# Editing a helical minibinder against a fungal short chain dehydrogenase

The binder covered a surface built largely from loops on a short chain dehydrogenase from leotiomyceta. Aromatic and aliphatic side chains formed a hydrophobic patch there, accompanied by polar groups and several positive charges. All structures and outcomes described here were computed, and none was checked by experiment.

Target sequence: MSPTVVLITGANQGLGFECVKKLAAEQPDYHILLGSRNAQRGTDAAAKVTDLAPGSKVEPIQLDVTDDESIAKAAKYVEQKFGRLDVLFNNAGISKSPGKSFRDEMNEIYNTNTTSAACVTEAFLPLLKKAPVPRLVFMSSGLASAANTLDTALPFYGWIFKAYSASKAAMNNLGLSYAVLHGKEGFKVNMIDPGYRSTNINGFSETGGRAEEGALQACKIIVDTDKDGPHATFTSIEGTVPW

Starting binder, 67 residues: GNEKVEELMDMFFEAGPDISEDMIELVKSMDKDDLELMMILLFKLGDEDSSKLYKEVEKVYDERYVQ

Co-folded model of the target and the binder:
Amino acid sequence: MSPTVVLITGANQGLGFECVKKLAAEQPDYHILLGSRNAQRGTDAAAKVTDLAPGSKVEPIQLDVTDDESIAKAAKYVEQKFGRLDVLFNNAGISKSPGKSFRDEMNEIYNTNTTSAACVTEAFLPLLKKAPVPRLVFMSSGLASAANTLDTALPFYGWIFKAYSASKAAMNNLGLSYAVLHGKEGFKVNMIDPGYRSTNINGFSETGGRAEEGALQACKIIVDTDKDGPHATFTSIEGTVPW
Amino acid sequence: GNEKVEELMDMFFEAGPDISEDMIELVKSMDKDDLELMMILLFKLGDEDSSKLYKEVEKVYDERYVQ
Repeated sequence: MSPTVVLITGANQGLGFECVKKLAAEQPDYHILLGSRNAQRGTDAAAKVTDLAPGSKVEPIQLDVTDDESIAKAAKYVEQKFGRLDVLFNNAGISKSPGKSFRDEMNEIYNTNTTSAACVTEAFLPLLKKAPVPRLVFMSSGLASAANTLDTALPFYGWIFKAYSASKAAMNNLGLSYAVLHGKEGFKVNMIDPGYRSTNINGFSETGGRAEEGALQACKIIVDTDKDGPHATFTSIEGTVPW
Repeated sequence: GNEKVEELMDMFFEAGPDISEDMIELVKSMDKDDLELMMILLFKLGDEDSSKLYKEVEKVYDERYVQ
């Protein structure tokens, strides 16, 4: 049996890295490709993952999502080594572009968060089509939700991140486009909100577990091979996030 | 209100990848509500730079309010 092959972009640190650690520890026979724009940081991050379920492996792969040559090189490597990709998790993103004009900041954040996710997806789409249950996942944010942006009851109401939120809203529509185009081919396409501190919903401790809470929904979606499972959803661990 | 949160977010969005001593000192001056709001905002942004600052805010919060 060949392993489940998972590629996570921007996974050398942060929520992507938490996802790598959780998958590696819990999922047998997973081959997790830890995407990192900097090869050495990817190698260093992969070396830190020591708790491995039986038959599972974490392998660094250089991938700068803003560089078409880097994307093509990574896709060729995955094709040659595995012949397929079971999961693409578009996790790479940025929140800021300091020292730029407003136009340049908007363009750079859109380029990384939205355009690059599309370019990576296009490059890996042929490999995803070869998987028995292809899963395409986008790390979005509840800050992209139009309904939540207007909800005065939320603790972050009024805290506005124009470029970031717009880029993630565009990512949501991009993900829905892939969901419509490829759903009949068996793709499961979903958008994730990492949420925020979950104190009451899953019984998790307020302490010690907070960093791992951001990975919970993404990993739940990644591992779900039920052909009738989530598709075209926007969710956090707390449930559905309104568009 | 939220003047310290606004100030730290302004500093964050203008800064490079490193967290300055001034940012750390501002975090240490925040009350519980400010620290909690900072953690919510940084967690929802979720990128590398946000995650680094999140850990500094979380450290101060945990030292004061978690036994």

The target's patch comprised L143, F156, W159, F161, Y164 and Y196. Binder helix 3 lay across it, helix 1 reached target K96, W159 and F161, and acidic residues in helix 4 paired with target R41, K96 and R210. Each step was made on, and compared with, the best design so far, called the template.

## Step 1: D49K

With D49K, in helix 4, predicted affinity fell. The aspartate had formed a salt bridge with target K96, whereas the lysine found no lasting partner, and hydrogen bonds from binder G16 and S50 to the same target loop disappeared. Placing a positive charge near K96 probably caused repulsion.

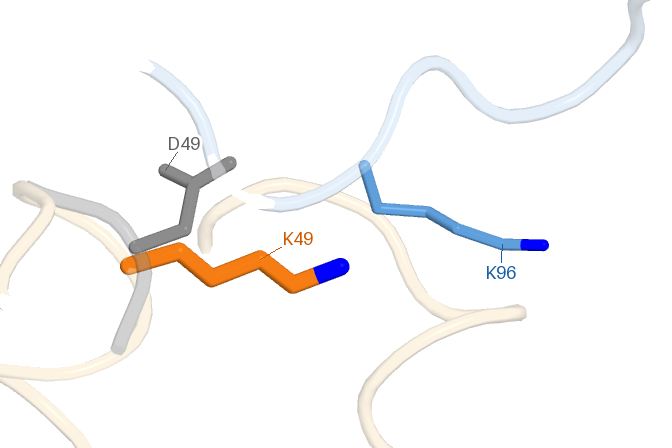
D49K beside target K96, with the old side chain in gray, the new one in orange and the target in blue. Each close-up shows one of several predicted models, with close polar atoms joined by dashes; the description keeps to bonds found in a majority of the models.

## Step 2: L41D

The helix 3 edit L41D was predicted to be very harmful. Leucine had rested against target W159 and F161, and with aspartate the binder could not be placed reliably. Burying a carboxylate among aromatic rings strips away its water with little compensation, a likely cause.

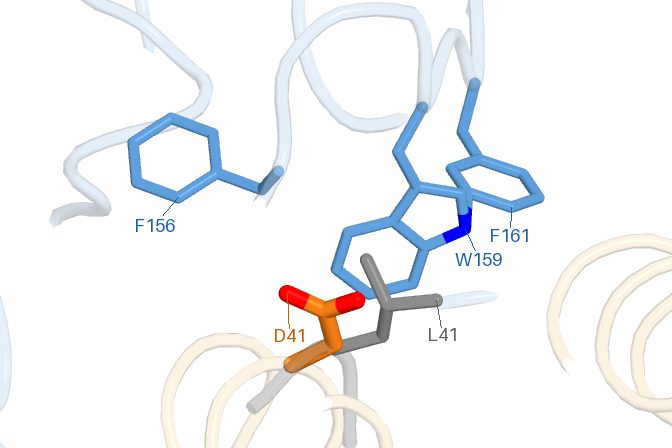
L41D with target F156, W159 and F161.

## Step 3: F12Y

F12Y, in helix 1, was predicted to be harmless. Tyrosine kept the packing and backbone hydrogen bond with target K96 and added a hydrogen bond to target S95. Binder S50 lost its own bond to S95, so the changes may have cancelled. The starting design remained the template.

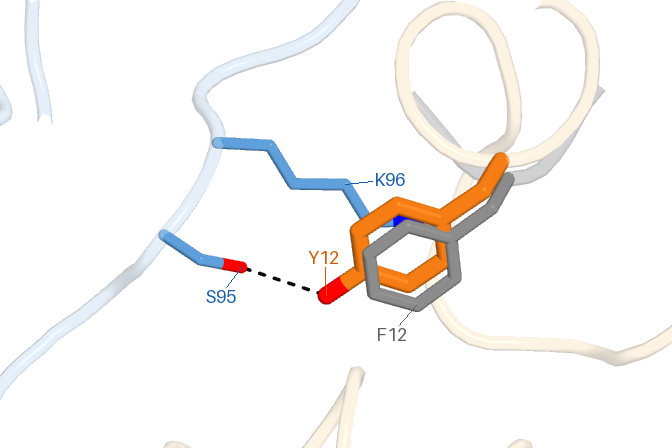
F12Y near target S95 and K96.

## Step 4: K44L

Predicted affinity rose with K44L, in helix 3. Leucine gave up the lysine's salt bridge with target D193, but kept the backbone hydrogen bonds to target S141 and Y164 and extended the packing from L143 and F156 to Y196. Binder L41 also gained contact with target F156.

This largely nonpolar site probably suited leucine because the salt bridge had not repaid the cost of burying a charge. K44L was carried forward in the new template.

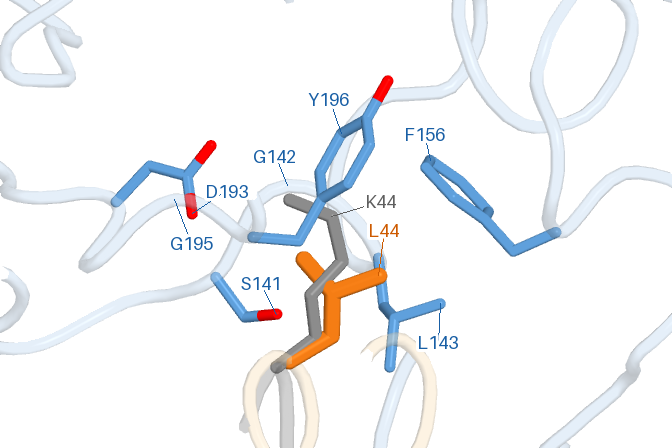
K44L among target L143, F156, D193 and Y196.

## Step 5: F12D, L44W and Y54T

Combining F12D, L44W and Y54T made predicted affinity fall sharply. In helix 1, D12 replaced packing against target K96 with a salt bridge. W44 added hydrogen bonds to target D193 and G195 but lost the backbone bond to S141, while T54, in helix 4, lost the tyrosine's contact with target R210. The new polar bonds apparently did not cover the losses, although no single edit could be blamed.

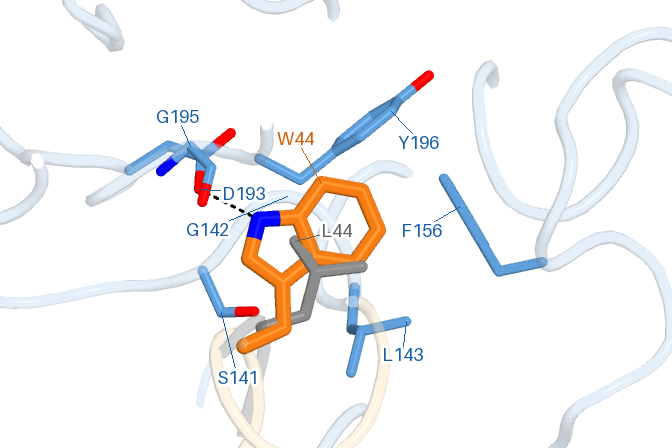
L44W with target S141, F156, D193 and G195.

## Step 6: F12L, L41E and L45Y

The variant carrying F12L, L41E and L45Y was predicted to bind far worse. In the template, F12 had touched target K96, while L41 and L45 of helix 3 covered much of the hydrophobic patch. The variant had no dependable modelled position, so its contacts were unknown. A carboxylate at binder position 41 was a plausible cause, given step 2, but was not isolated here.

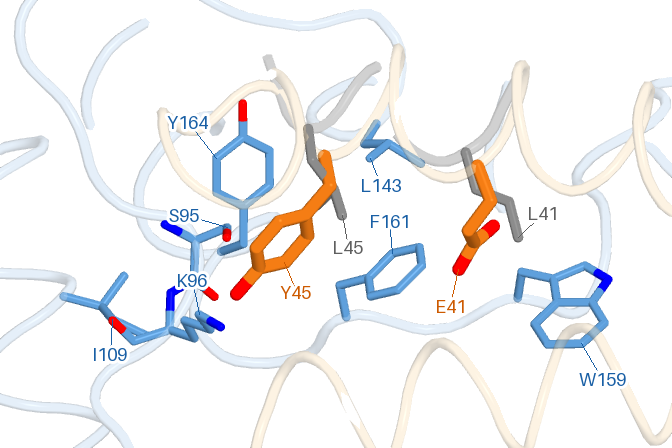
L45Y and L41E, overlaid on the template's pose, near target L143, W159, F161 and Y164.

## Step 7: D49A

D49A left predicted affinity about the same. In this template the aspartate lay against target K96 without a salt bridge, and alanine only grazed that lysine. The result suggested that the harm in step 1 came more from adding a positive charge than from removing a negative one. The template kept D49.

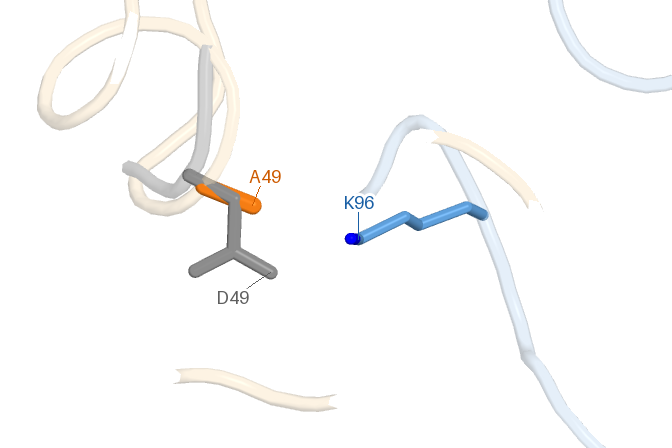
D49A next to target K96.

## Step 8: L41Y

Predicted affinity decreased steeply with L41Y. Tyrosine retained the leucine's contacts with target F156 and W159 but not F161. Binder L44 also lost its backbone hydrogen bond to target Y164, and binder N2 left W159. The larger, hydroxyl-bearing ring probably fitted poorly and disturbed the seating of helix 3, even among aromatic neighbours.

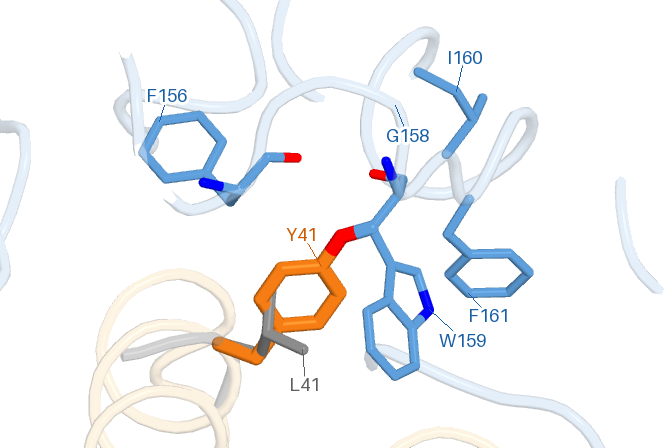
L41Y with target F156, W159 and F161.

## Step 9: V5F, M39Y and I40W

Together, V5F, M39Y and I40W were predicted to be very harmful. In helix 1, F5 touched target W159 as valine had. In helix 3, Y39 kept the contact with target F204 and added R210, while W40 left target P155 and F156 and lay against G195 and Y196. Binder L44 lost target Y196, and binder L45 lost target L143. Added bulk may have displaced these leucines, but the edits' separate effects were unresolved.

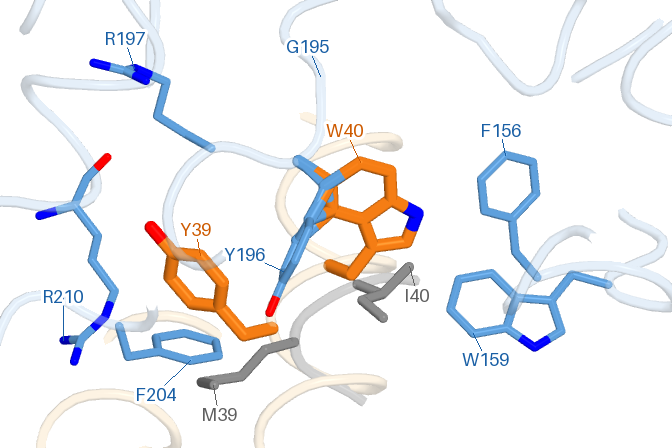
I40W and M39Y with target F156, Y196, F204 and R210.

## Step 10: V27S

V27S made no appreciable difference to predicted affinity. This helix 2 position had no persistent contact with the target as either valine or serine, which probably explained its tolerance. The edit was not retained.

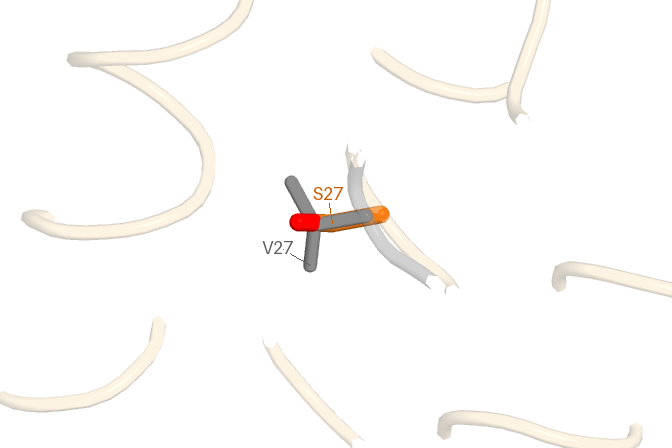
V27S, with no target residue near enough to be drawn.

## Step 11: F43W, D47Q and S51Q

With F43W, D47Q and S51Q, the design was predicted to bind much worse. In helix 3, W43 hydrogen-bonded to the backbone of target P194 and G195, where phenylalanine had packed. In the following loop, Q47 traded the aspartate's hydrogen bonds with target S95 for bonds to G93 and Y164. Q51, in helix 4, bonded to the backbone of target L15, whereas serine had only brushed G14.

Meanwhile, binder L44 lost its backbone bond to target Y164. The larger side chains may collectively have gained contacts at the expense of the central fit.

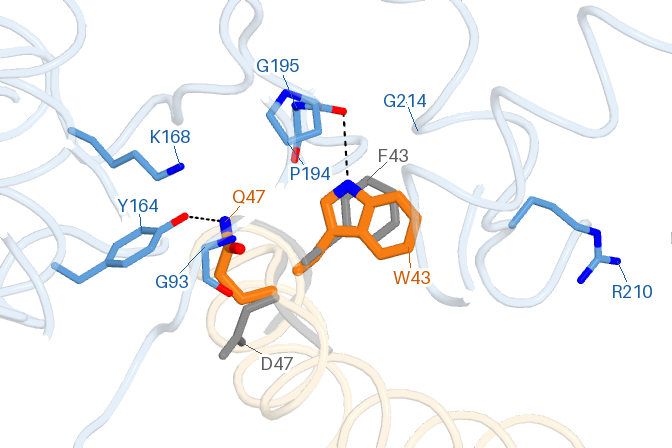
F43W and D47Q with target G93, Y164, P194 and G195.

## Step 12: L44S

L44S was predicted to be harmful. Serine still touched target L143 and kept the backbone bond to S141, but lost the packing against F156 and Y196 and the bond to Y164. It was probably too small and polar to fill the space that leucine had occupied.

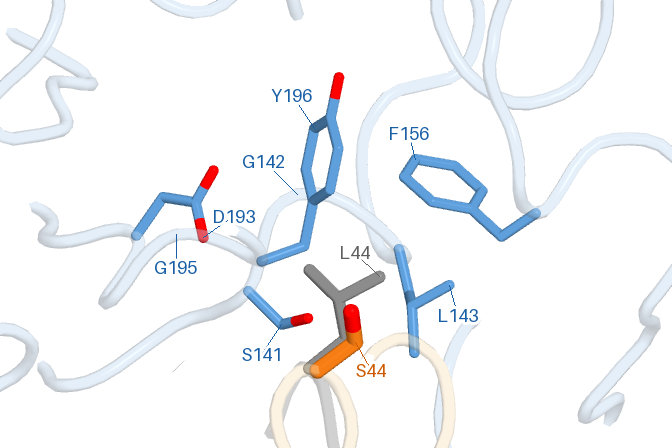
L44S among target S141, L143, F156 and Y196.

## Step 13: L45V

Predicted affinity decreased with L45V. Valine stayed against target F161 and Y164 but no longer reached S95 or L143, and neighbouring binder L44 lost its backbone bond to Y164. Hydrophobicity alone seemed insufficient: valine is shorter than leucine, and its branching close to the backbone suits a helix less well.

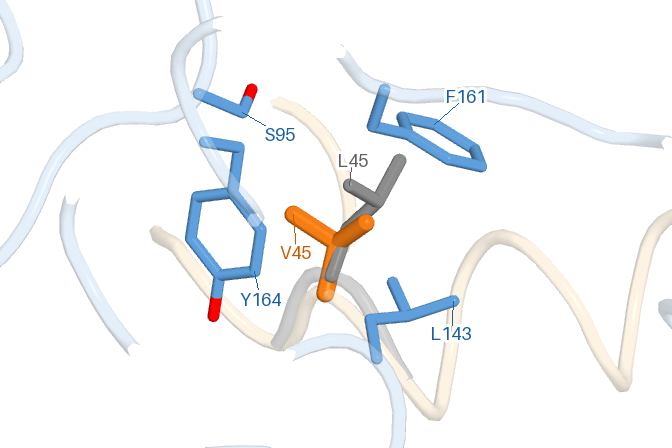
L45V with target S95, L143, F161 and Y164.

## Step 14: F13Y

The helix 1 variant F13Y was predicted to bind worse. Its ring stayed against target K96 and its hydroxyl bonded to target E105, but the phenylalanine's contact with target F161 vanished. A hydrogen bond that competes with water may have been worth less than the aromatic packing it replaced.

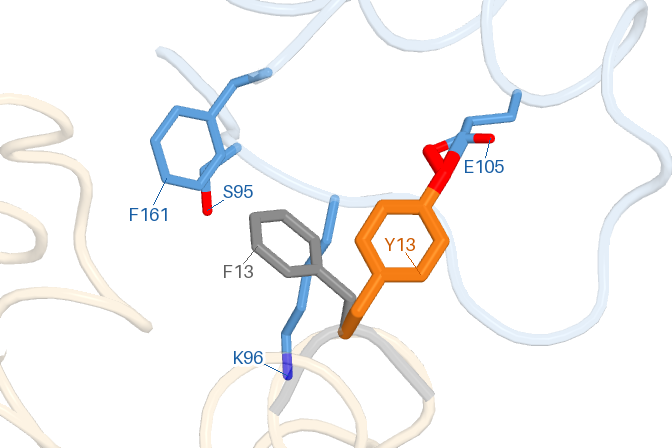
F13Y near target K96, E105 and F161.

## Step 15: V5A

Shortening a helix 1 side chain with V5A was predicted to be harmless. Alanine still touched target W159, and binder M9 now reached that ring too, perhaps making up for the lost bulk. The template kept valine.

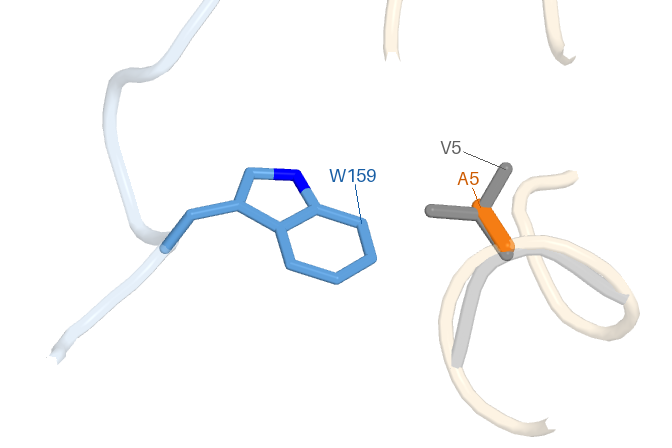
V5A beside target W159.

## Step 16: E6L

Predicted affinity held steady with E6L, also in helix 1. Glutamate and leucine both lay against target W159, suggesting that this contact needed only some side-chain surface, charged or not. The template was unchanged.

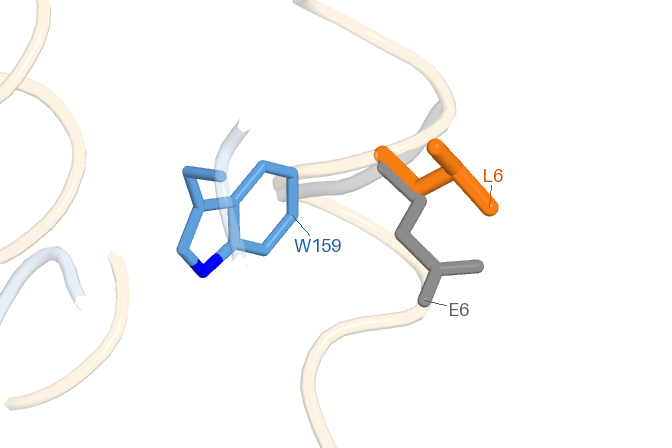
E6L beside target W159.

## Step 17: M9L, F43A and D62K

The combination of M9L, F43A and D62K was predicted to be helpful. In helix 1, L9 kept the methionine's contact with target F161 and added W159. In helix 3, A43 touched target Y196 and R210, giving up the phenylalanine's contacts with L15, P194, G195, A211 and G214. In helix 4, K62 lay against target N200 and F204, and the salt bridges from binder D62 and E58 to target R210 were gone.

Fuller coverage of W159 or a resettling of helices 3 and 4 could have contributed, but none of these edits was tested alone. All were carried forward.

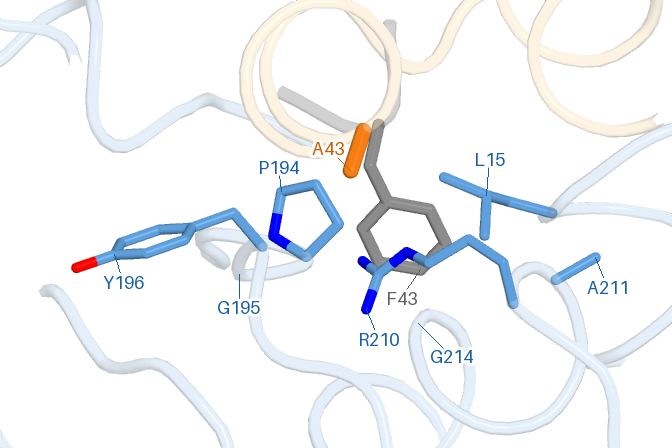
F43A with target L15, P194, G195, Y196 and R210.

## The final design

The best design overall carried M9L, F43A, K44L and D62K. It was predicted to bind better than the starting design, with a confidently modelled interface.

Final sequence: GNEKVEELLDMFFEAGPDISEDMIELVKSMDKDDLELMMILLALLGDEDSSKLYKEVEKVYKERYVQ

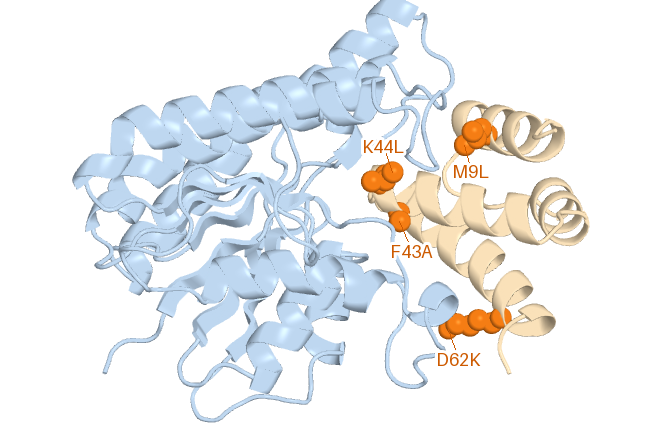
The final complex, with the target in pale blue, the binder in pale orange and the side chains changed by M9L, F43A, K44L and D62K as orange spheres.

## What this target wants from a binder

The predictions favored leucines at binder positions 41, 44 and 45, set against target L143, F156, W159, F161, Y164 and Y196. Shape appeared to matter alongside hydrophobicity: aspartate or tyrosine at 41, lysine or serine at 44, and valine at 45 all fared worse. The backbone bond from binder position 44 to target Y164 seemed worth preserving, since several poorer variants lacked it.

Around this core, the predictions favored phenylalanine over tyrosine at binder position 13, aspartate or alanine over lysine at 49, and L9, A43 and K62 as a set. Binder positions 5, 6, 12 and 27 tolerated the single edits tried. The modelled results argued against charge in the hydrophobic patch, a positive side chain beside target K96, and enlarging several interface side chains at once, even when that added hydrogen bonds.